# Fitting a nanobody to a greasy strand patch and its polar loops

The target surface in question has a greasy middle and polar edges. Strands supply leucines, an isoleucine and a phenylalanine, with serine and threonine among them. The loops alongside add a proline, asparagines, an aspartate and glycine. The target is an aspartate-ammonia lyase-like protein from Bacteria, and the binder is a nanobody (VHH). Structures and outcomes alike come from a structure prediction model; no experiment has tested them.

Target sequence: MPLTSSNNLVGTAGEYFVCAELCRRGYLALLTPKNNPLFDVIASTQDGSKTVSIQVKTRSIQNKQGWKLGKNITTKRNNPGFFVVLVNLEEDGLPEFYIYEYDSLADVVDRNYKTYMAQSKRDGTKRKDVGFRWHDATLFTEDDHSRKNNWKPIEDGLSQPYEQGM

Starting nanobody, the first parent sequence: QVQLVESGGGSVQAGGSLRLSCAASGVTSSAFAMGWFRQAPGKQREFVAAIFIFFDITYYADSVKGRFTITRDNAKNTMYLQMDSLKPEDTAVYYCNALAWSDNGAVYRYWGQGTQVTVSS

Backbone model:
């Protein structure tokens, strides 16, 4: 029998997979405490000299629409060291990861939502604003596909020097 | 801002011990890691040890593993590096550092001014 996944377990699994992949690539990767409202994982070089912040969002194979995101995902952070990793759990294989700079994902999600809102429903009425966003896998472009398992943006972020106050 | 002050450096003969301290002050509530780096003359700064505050997880450079121990006193916001079985190769300026997050998700690293450790043969 397959294991029954809850939303809590699916999210936790995604976070562990992200940490495991970063460790396999030679980085320190740590889950943040539950009272951190901003991100889930801190990735660091082994000497601790460079770090990035990572928010993780996970979907199971049963959710074919994509990732449900908070409405605030489209609010820019202006922080090139802040990333989002979208995790697609696979039943029979390794998870898939889609790596975005936070502000790049914000742009993609905002554009897709505005397109959705501009369309009428099938009955001709206007769509209602909702309190969440989707990163809809059925709307993936070549840019989204190019991010699959592409850890280079995070690895580049771990190569950049810190500046105080940034 | 996080301010860091090191103490406990000095001179010691090979095989001896020193204990470094690093006191943190300022806005410390978002700090999640503290650690030590060192820099010998003519060399790049190198990692020595780190402690990740919320998880009690420690890491050590291979060159110091088994000889150095990092600890933290939560009540005093102070980190320590106990250095035992010191070797001339440990001679360096030792820098305390801390990592803290900000309200936009950025992680900043703060450095102390450094304390000299000299190990004579």
């Amino acid at each position: 029998m397959p294991l029954t996944s809850s939303n809590n377990l699916v999210g936790t699994a995604g976070e562990y997979f992200v940490c495991a992949e970063l460790c396999r690539r030679g980085y320190l990767a740590l889950l943040t405490p539950k009272n951190n409202p901003l991100f889930d994982v801190i990735a660091s070089t082994q000497d601790g000299s460079k770090t990035v912040s990572i928010q993780v969002k996970t979907r199971s194979i049963q959710n074919k629409q994509g990732w449900k995101l908070g409405k605030n995902i489209t609010t820019k952070r202006n922080n090139p060291g802040f990333f989002v990793v979208l995790v697609n759990l696979e039943e029979d294989g390794l998870p898939e990861f889609y790596i975005y700079e936070y502000d790049s994902l914000a742009d993609v999600v905002d554009r897709n939502y505005k397109t959705y809102m501009a369309q009428s429903k099938r009955d001709g009425t206007k769509r209602k604003d909702v309190g969440f966003r989707w990163h809809d896998a059925t709307l993936f472009t070549e840019d989204d596909h190019s991010r699959k398992n592409n850890w280079k943006p995070i690895e580049d972020g771990l190569s950049q020097p810190y500046e105080q106050g940034m | 801002q996080v301010q860091l002050v090191e103490s406990g450096g000095g001179s010691v003969q090979a095989g001896g011990s020193l204990r470094l301290s690093c006191a943190a002050s300022g806005v410390t509530s978002s700090a999640f890691a503290m650690g030590w780096f060192r820099q010998a003359p003519g060399k790049q700064r190198e990692f020595v040890a780190a402690i990740f505050i919320f998880f009690d997880i420690t890491y050590y450079a291979d060159s110091v593993k088994g000889r150095f121990t990092i600890t933290r006193d939560n009540a005093k916001n102070t980190m320590y590096l106990q250095m035992d079985s010191l070797k001339p190769e440990d001679t360096a300026v030792y820098y305390c550092n801390a990592l803290a997050w900000s309200d936009n998700g950025a992680v900043y690293r703060y450095w102390g001014q450094g304390t000299q450790v000299t190990v004579s043969s």

On the target, the strand residues are L28, L30, L31, I42, S44, T51, S53 and F82. The loop residues are T32, P33, N35, N36, L38, F39, Q46, D47, G48, S49, R77 and N79. Each variant below is compared with the parent sequence of its moment, which changes only when a variant improves on it.

## N104D and V107M

Problem: Both positions lie in the binder's CDR3. What happens when N104 gains a negative charge and V107 becomes a longer, flexible methionine?

Solution: Predicted affinity falls, and the parent sequence stays. Neither the parent nor this variant is placed on the target with any confidence, so no contacts can explain the drop or divide it between the two mutations.

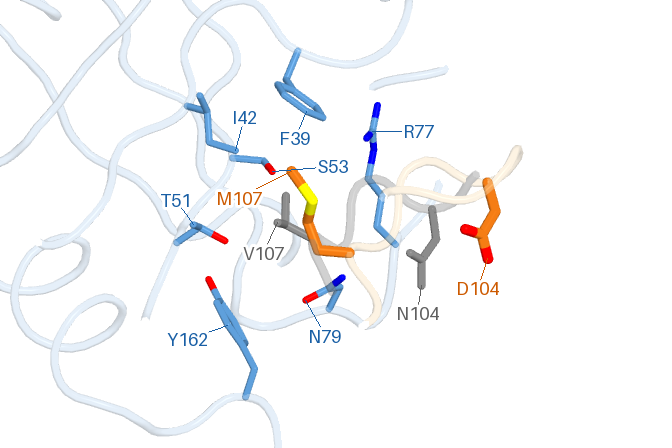
Close-up of V107M and N104D near target residues F39, I42, T51, S53, R77, N79 and Y162, with the old side chains gray, the new ones orange and the target blue. The close-ups each come from a single predicted structure, whose polar contacts are dashed; the description keeps to bonds found in a majority of the models.

## Y59I and V107L

Problem: Y59 is in CDR2 and V107 in CDR3. Does the binder gain from an isoleucine at 59 and a leucine at 107?

Solution: The pair lowers predicted affinity, so the parent sequence is kept. The modelled placement remains uncertain before and after. Y59I does remove an aromatic ring and a hydroxyl, but nothing here shows which mutation matters.

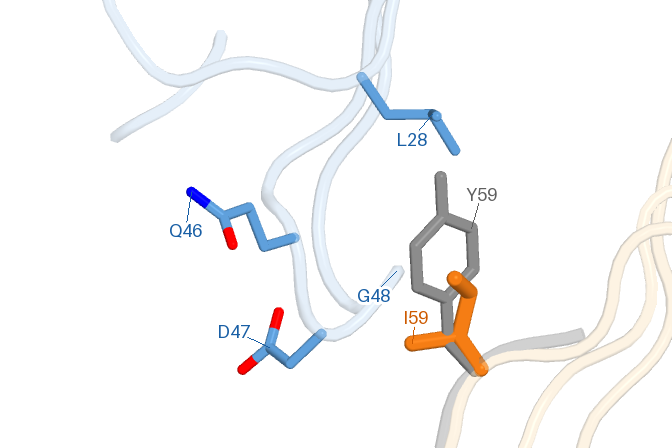
Close-up of Y59I near target residues L28, Q46, D47 and G48, with the old binder laid onto the new pose.

## Y108R

Problem: Y108 sits late in CDR3. Can a positively charged arginine take the place of this aromatic residue?

Solution: Predicted affinity stays about level, and the parent sequence does not change. With no trustworthy placement for either sequence, the contacts offer no explanation.

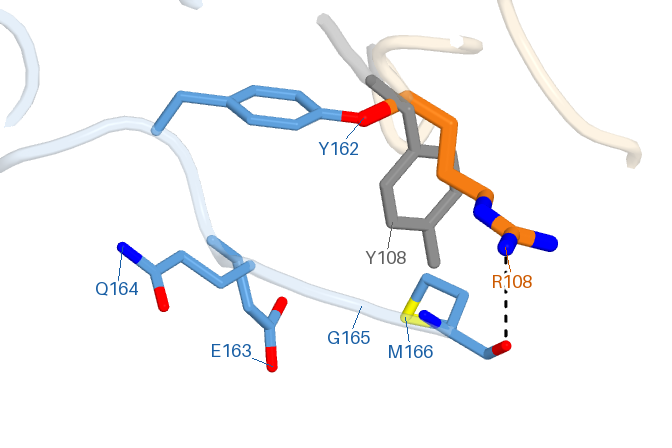
Close-up of Y108R near target residues Y162, E163, Q164, G165 and M166.

## F55D

Problem: F55 belongs to CDR2, close in sequence to two other phenylalanines, F52 and F54. What follows if it becomes a small, negatively charged aspartate?

Solution: Predicted affinity rises by a large margin, and F55D is carried forward in the new parent sequence. The model now places the binder confidently, with D55 resting against the target's P33. Perhaps a smaller, polar side chain suits this loop better than another large greasy one, though that single contact cannot account for so large a gain.

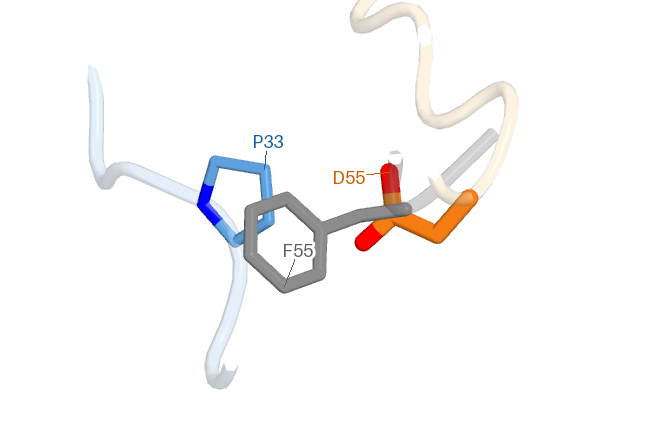
Close-up of F55D beside target residue P33, with the old binder laid onto the new pose.

## F54L and V107I

Problem: One mutation trims an aromatic side chain in CDR2; the other slightly enlarges a greasy one in CDR3. How does the pair fare?

Solution: There is little change in predicted affinity, and the parent sequence stands. F54 packs against the target's N35, whereas L54 only grazes it. At 107, valine meets F39 and T51, and isoleucine adds I42 and S53. Elsewhere, F52 gains I42 and R109 gains a hydrogen bond to T51, while Q44 loses D47. Gains and losses may offset one another.

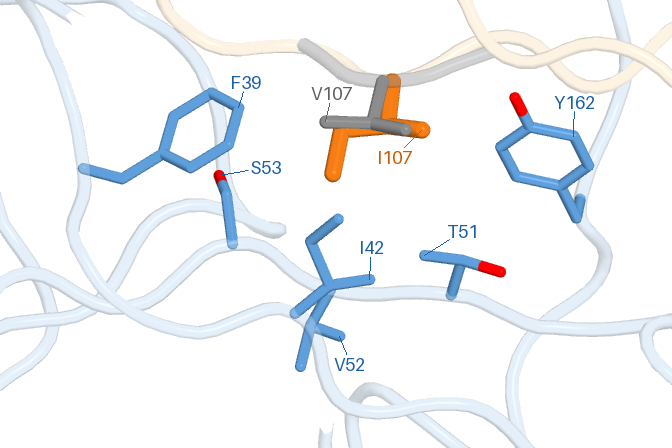
Close-up of V107I near target residues F39, I42, T51, V52, S53 and Y162.

## L99G

Problem: L99 opens the CDR3 stretch studied here. Can the binder do without its greasy side chain?

Solution: Predicted affinity falls steeply, so the parent sequence remains. L99 makes only slight contact with the target's I42, yet with glycine the confident placement disappears. Glycine removes the side chain and allows the loop more freedom, which may be the greater cost; the small lost contact does not explain it.

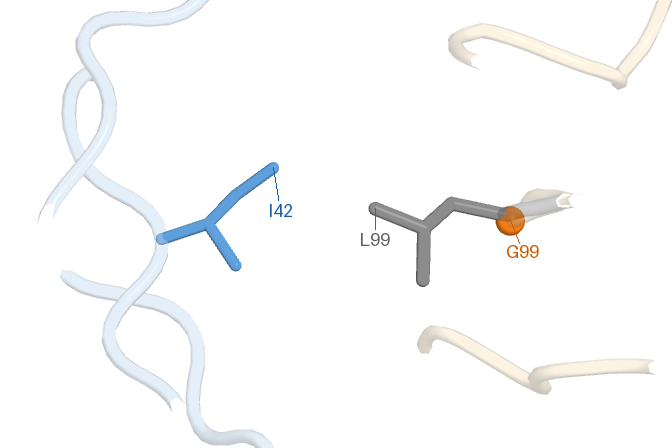
Close-up of L99G near target residue I42, with the variant laid onto the earlier design's pose.

## R109N

Problem: R109 is a long, positively charged residue near the end of CDR3. Is a shorter, neutral asparagine enough?

Solution: It brings a large fall in predicted affinity, and the parent sequence is retained. The arginine side chain hydrogen-bonds to the target's S44 and to the backbone of G48, and also packs on G48. N109 has only a hydrogen bond to T51. Its shorter reach probably accounts for some of the loss.

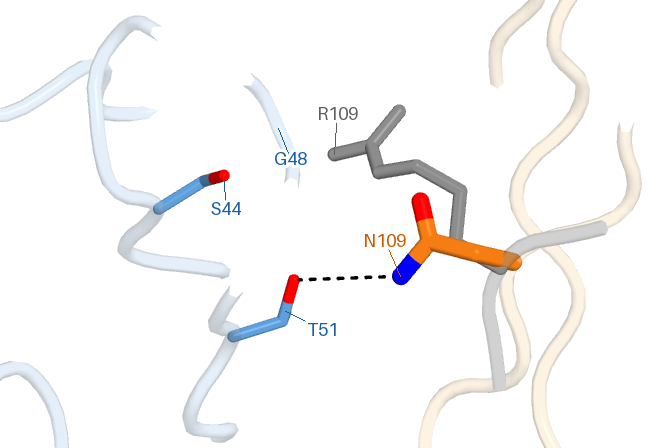
Close-up of R109N near target residues S44, G48 and T51.

## Y59I and N104F

Problem: Here a CDR2 tyrosine becomes isoleucine while a polar CDR3 asparagine becomes phenylalanine. Can greasy side chains serve at both places?

Solution: Predicted affinity drops sharply, leaving the parent sequence in place. Y59 packs on the target's L30 and hydrogen-bonds to the backbone of L31. N104 packs on R77, hydrogen-bonds to that residue's backbone, and uses its own backbone to bond with N79. The variant has no reliable placement. Neither new side chain can form hydrogen bonds, a likely handicap, but the mutations' shares cannot be separated.

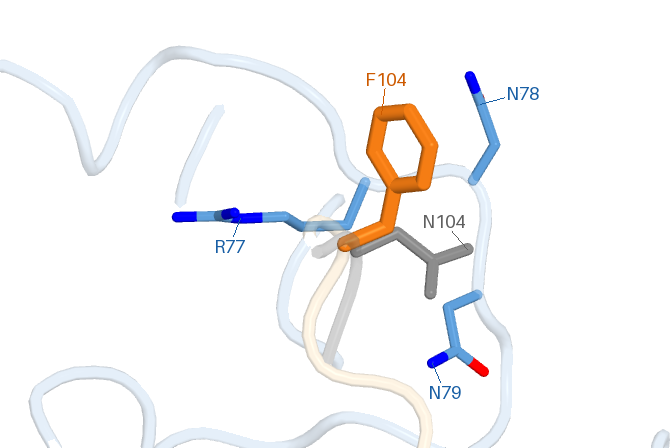
Close-up of N104F near target residues R77, N78 and N79.

## Y108E and R109N

Problem: Neighbouring CDR3 residues change together, an aromatic one to a negative charge and a positive one to a neutral amide. What is the combined effect?

Solution: Predicted affinity falls, though less severely than with R109N alone, and the parent sequence holds. Y108 only brushes the target's Q164, G165 and M166; E108 has no lasting contact. N109 again exchanges the bonds to S44 and G48 for one to T51. The lost arginine contacts plausibly contribute, but they do not explain why the pair does less harm than the single mutation.

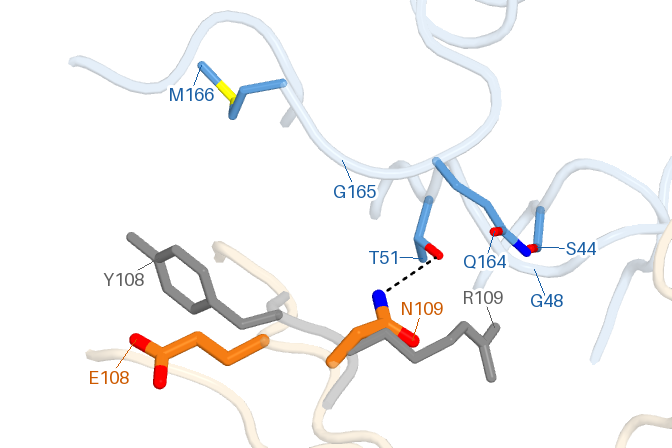
Close-up of R109N and Y108E near target residues S44, G48, T51, Q164, G165 and M166.

## Y59V

Problem: Y59 changes by itself this time. Can a small greasy valine do the work of this CDR2 tyrosine?

Solution: Predicted affinity falls, and the parent sequence is unchanged. V59 keeps neither the packing on the target's L30 nor the hydrogen bond to the backbone of L31. Nearby, F52 loses L30 and T32, and D55 loses P33. Valine has neither the ring nor the hydroxyl, which likely explains the loss at 59.

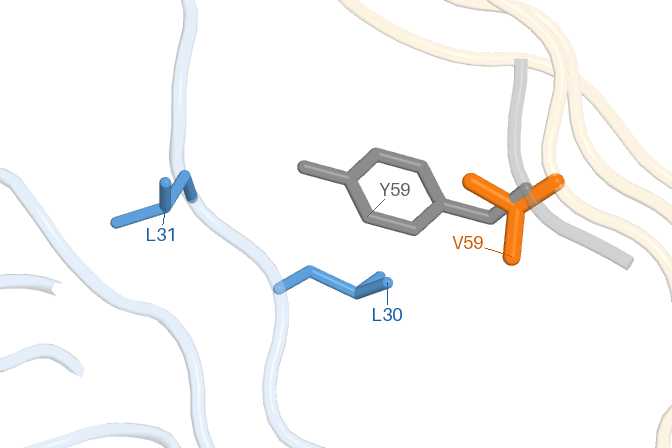
Close-up of Y59V near target residues L30 and L31.

## G105S and R109M

Problem: In CDR3, glycine gains a small polar side chain and arginine gives way to an uncharged methionine. Does the loop tolerate both?

Solution: Predicted affinity falls far, so the parent sequence survives. G105 uses its backbone to hydrogen-bond with the target's S53 and N79, while R109 holds S44 and G48. The variant has no dependable placement. Methionine cannot replace arginine's charge or its hydrogen bonds, a probable weakness, but the effect of G105S remains hidden.

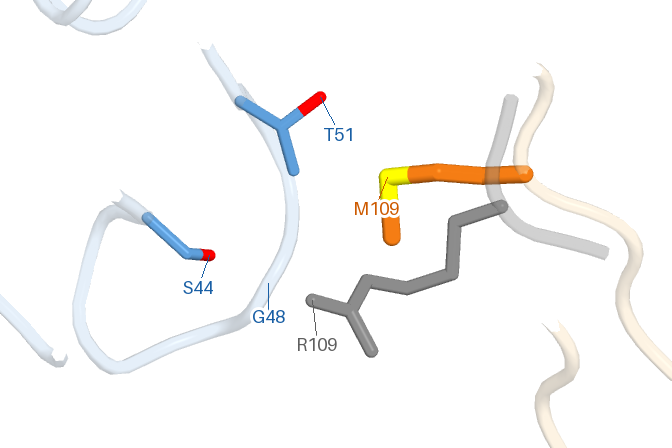
Close-up of R109M near target residues S44, G48 and T51.

## D55E and Y59F

Problem: Both CDR2 mutations are conservative. Aspartate grows by one carbon, and tyrosine loses only its hydroxyl. Are such small changes harmless?

Solution: Predicted affinity falls heavily, and the parent sequence stays. The whole binder shifts. E55 no longer touches the target's P33, and F59 packs on L28 instead of engaging L30 and L31. F52 and F54 pick up L28 and P33, but F37 loses L28 and G48. The missing hydroxyl may matter, although the shift prevents a clean division of blame.

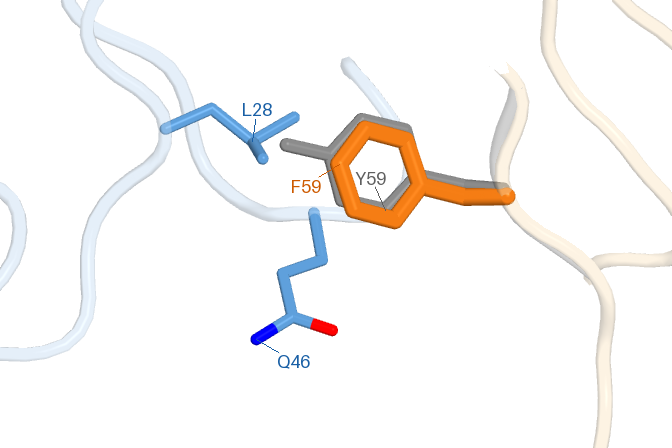
Close-up of Y59F near target residues L28 and Q46, with the old binder laid onto the new pose.

## F32V and A33L

Problem: In CDR1, a large aromatic residue shrinks while its small neighbour grows. What does this exchange do?

Solution: Predicted affinity rises, and both mutations enter the new parent sequence. F32's packing on the target's I42 is lost, and L33 touches L30 only lightly. Yet F52 now reaches L31 and I42, and F54 reaches P33, while V107 gives up F39. The smaller V32 may leave room for F52 on I42; the two mutations' contributions remain unresolved.

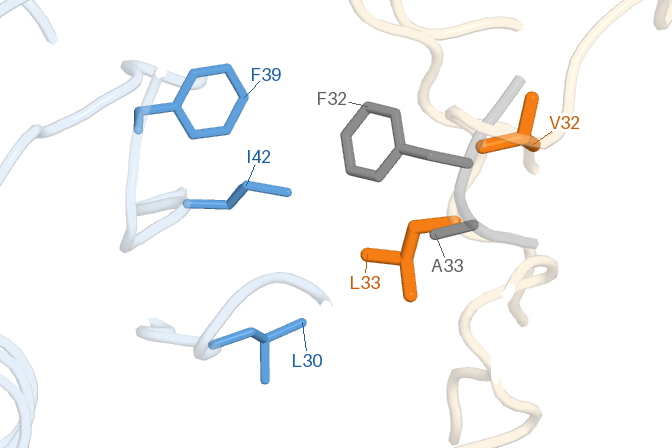
Close-up of F32V and A33L near target residues L30, F39 and I42.

## R109N in the new parent sequence

Problem: The same CDR3 mutation returns in a changed binder. Does asparagine fare as it did before?

Solution: This time predicted affinity barely moves, and the parent sequence is kept. R109 bonds to the target's S44, T51 and the backbone of G48; N109 retains only the G48 bond. That retained bond may soften the change. Even so, F52 loses I42, and L99 loses I42 and T51, so the contacts do not fully explain the level result.

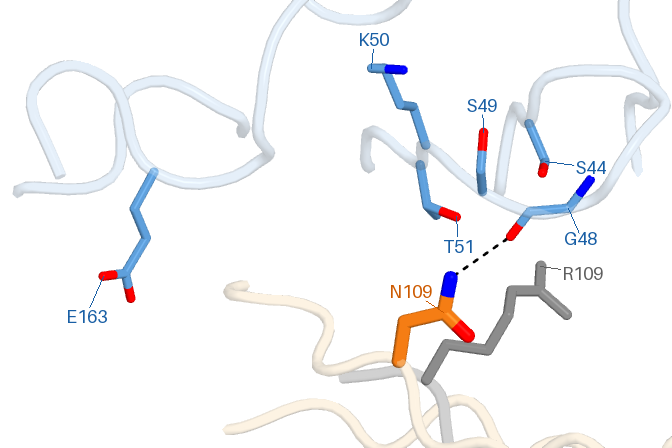
Close-up of R109N near target residues S44, G48, S49, K50, T51 and E163.

## A100S

Problem: A100 lies between L99 and W101 in CDR3. Does adding a hydroxyl here make a difference?

Solution: Predicted affinity is essentially unchanged, and the parent sequence stands. Neither alanine nor serine makes lasting contact with the target, which fits a mild effect. F54 does lose P33 and L99 loses T51, without a visible penalty.

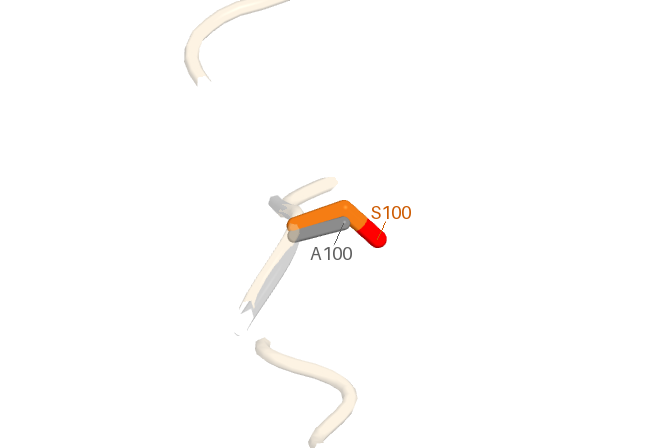
Close-up of A100S, with no target residue close enough to be drawn.

## N104R and G105V

Problem: Two adjacent CDR3 residues become bulkier, and one also gains a positive charge. Can the loop absorb this?

Solution: Predicted affinity falls greatly, and the parent sequence remains. N104 loses its backbone hydrogen bond to the target's N79, and R104 merely grazes R77. V105 keeps the backbone bond to N79 but loses the one to S53, while V107 loses T51. Like charges at R104 and R77 may repel, but the mutations are not tested separately.

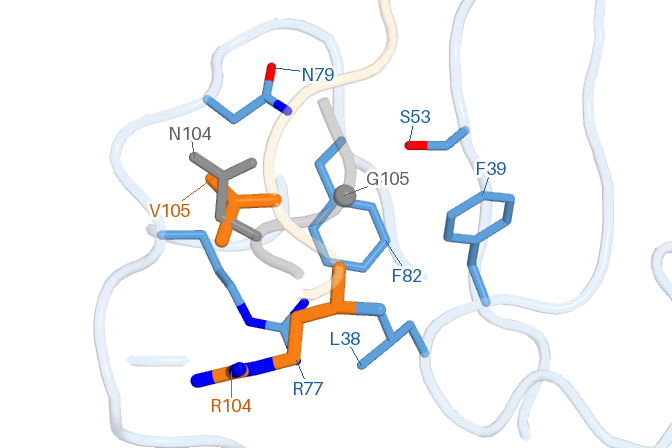
Close-up of G105V and N104R near target residues L38, F39, S53, R77, N79 and F82.

## The final sequence

The best design carries F55D, F32V and A33L, and its predicted affinity is far above that of the starting nanobody. Its modelled placement is confident.

Final nanobody: QVQLVESGGGSVQAGGSLRLSCAASGVTSSAVLMGWFRQAPGKQREFVAAIFIFDDITYYADSVKGRFTITRDNAKNTMYLQMDSLKPEDTAVYYCNALAWSDNGAVYRYWGQGTQVTVSS

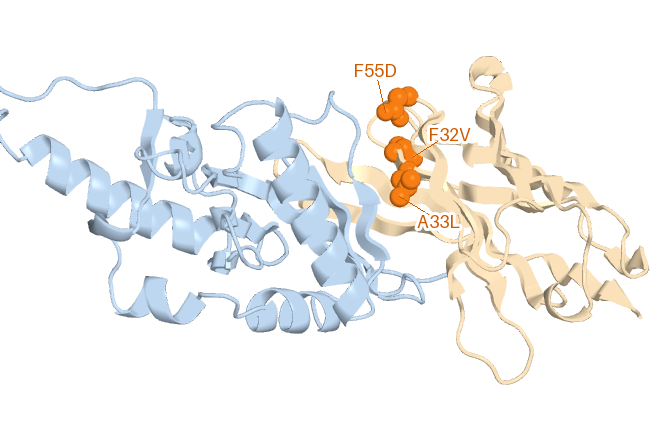
The whole final complex, with the target pale blue, the binder pale orange and the side chains that differ from the start shown as orange spheres.

## What this target wants from a binder

The predictions favor aromatic and greasy side chains over the target's middle. In the final model, F52 covers L31, T32, P33 and I42, F54 meets P33 and N35, and W101 packs on F39 and I42. L99 deserves to stay greasy, since glycine there is very costly. V107 seems to accept isoleucine, at least alongside F54L.

Position 59 favors tyrosine, which pairs a ring for L30 with a hydrogen bond to L31. Valine alone is worse, and the isoleucine and phenylalanine variants also fall, though always with a partner mutation. At 55, aspartate is strongly favored over phenylalanine; glutamate is doubtful, having been tried only with Y59F.

Along the polar edge, N104 and G105 offer backbone hydrogen bonds to N79 and S53. The predictions advise against bulk or added charge there, although no single mutation proves the point. R109 suits S44, T51 and G48, but its importance depends on the rest of the binder: asparagine is very costly in one parent sequence and nearly neutral in the next. In CDR1, valine at 32 with leucine at 33 is favored as a pair.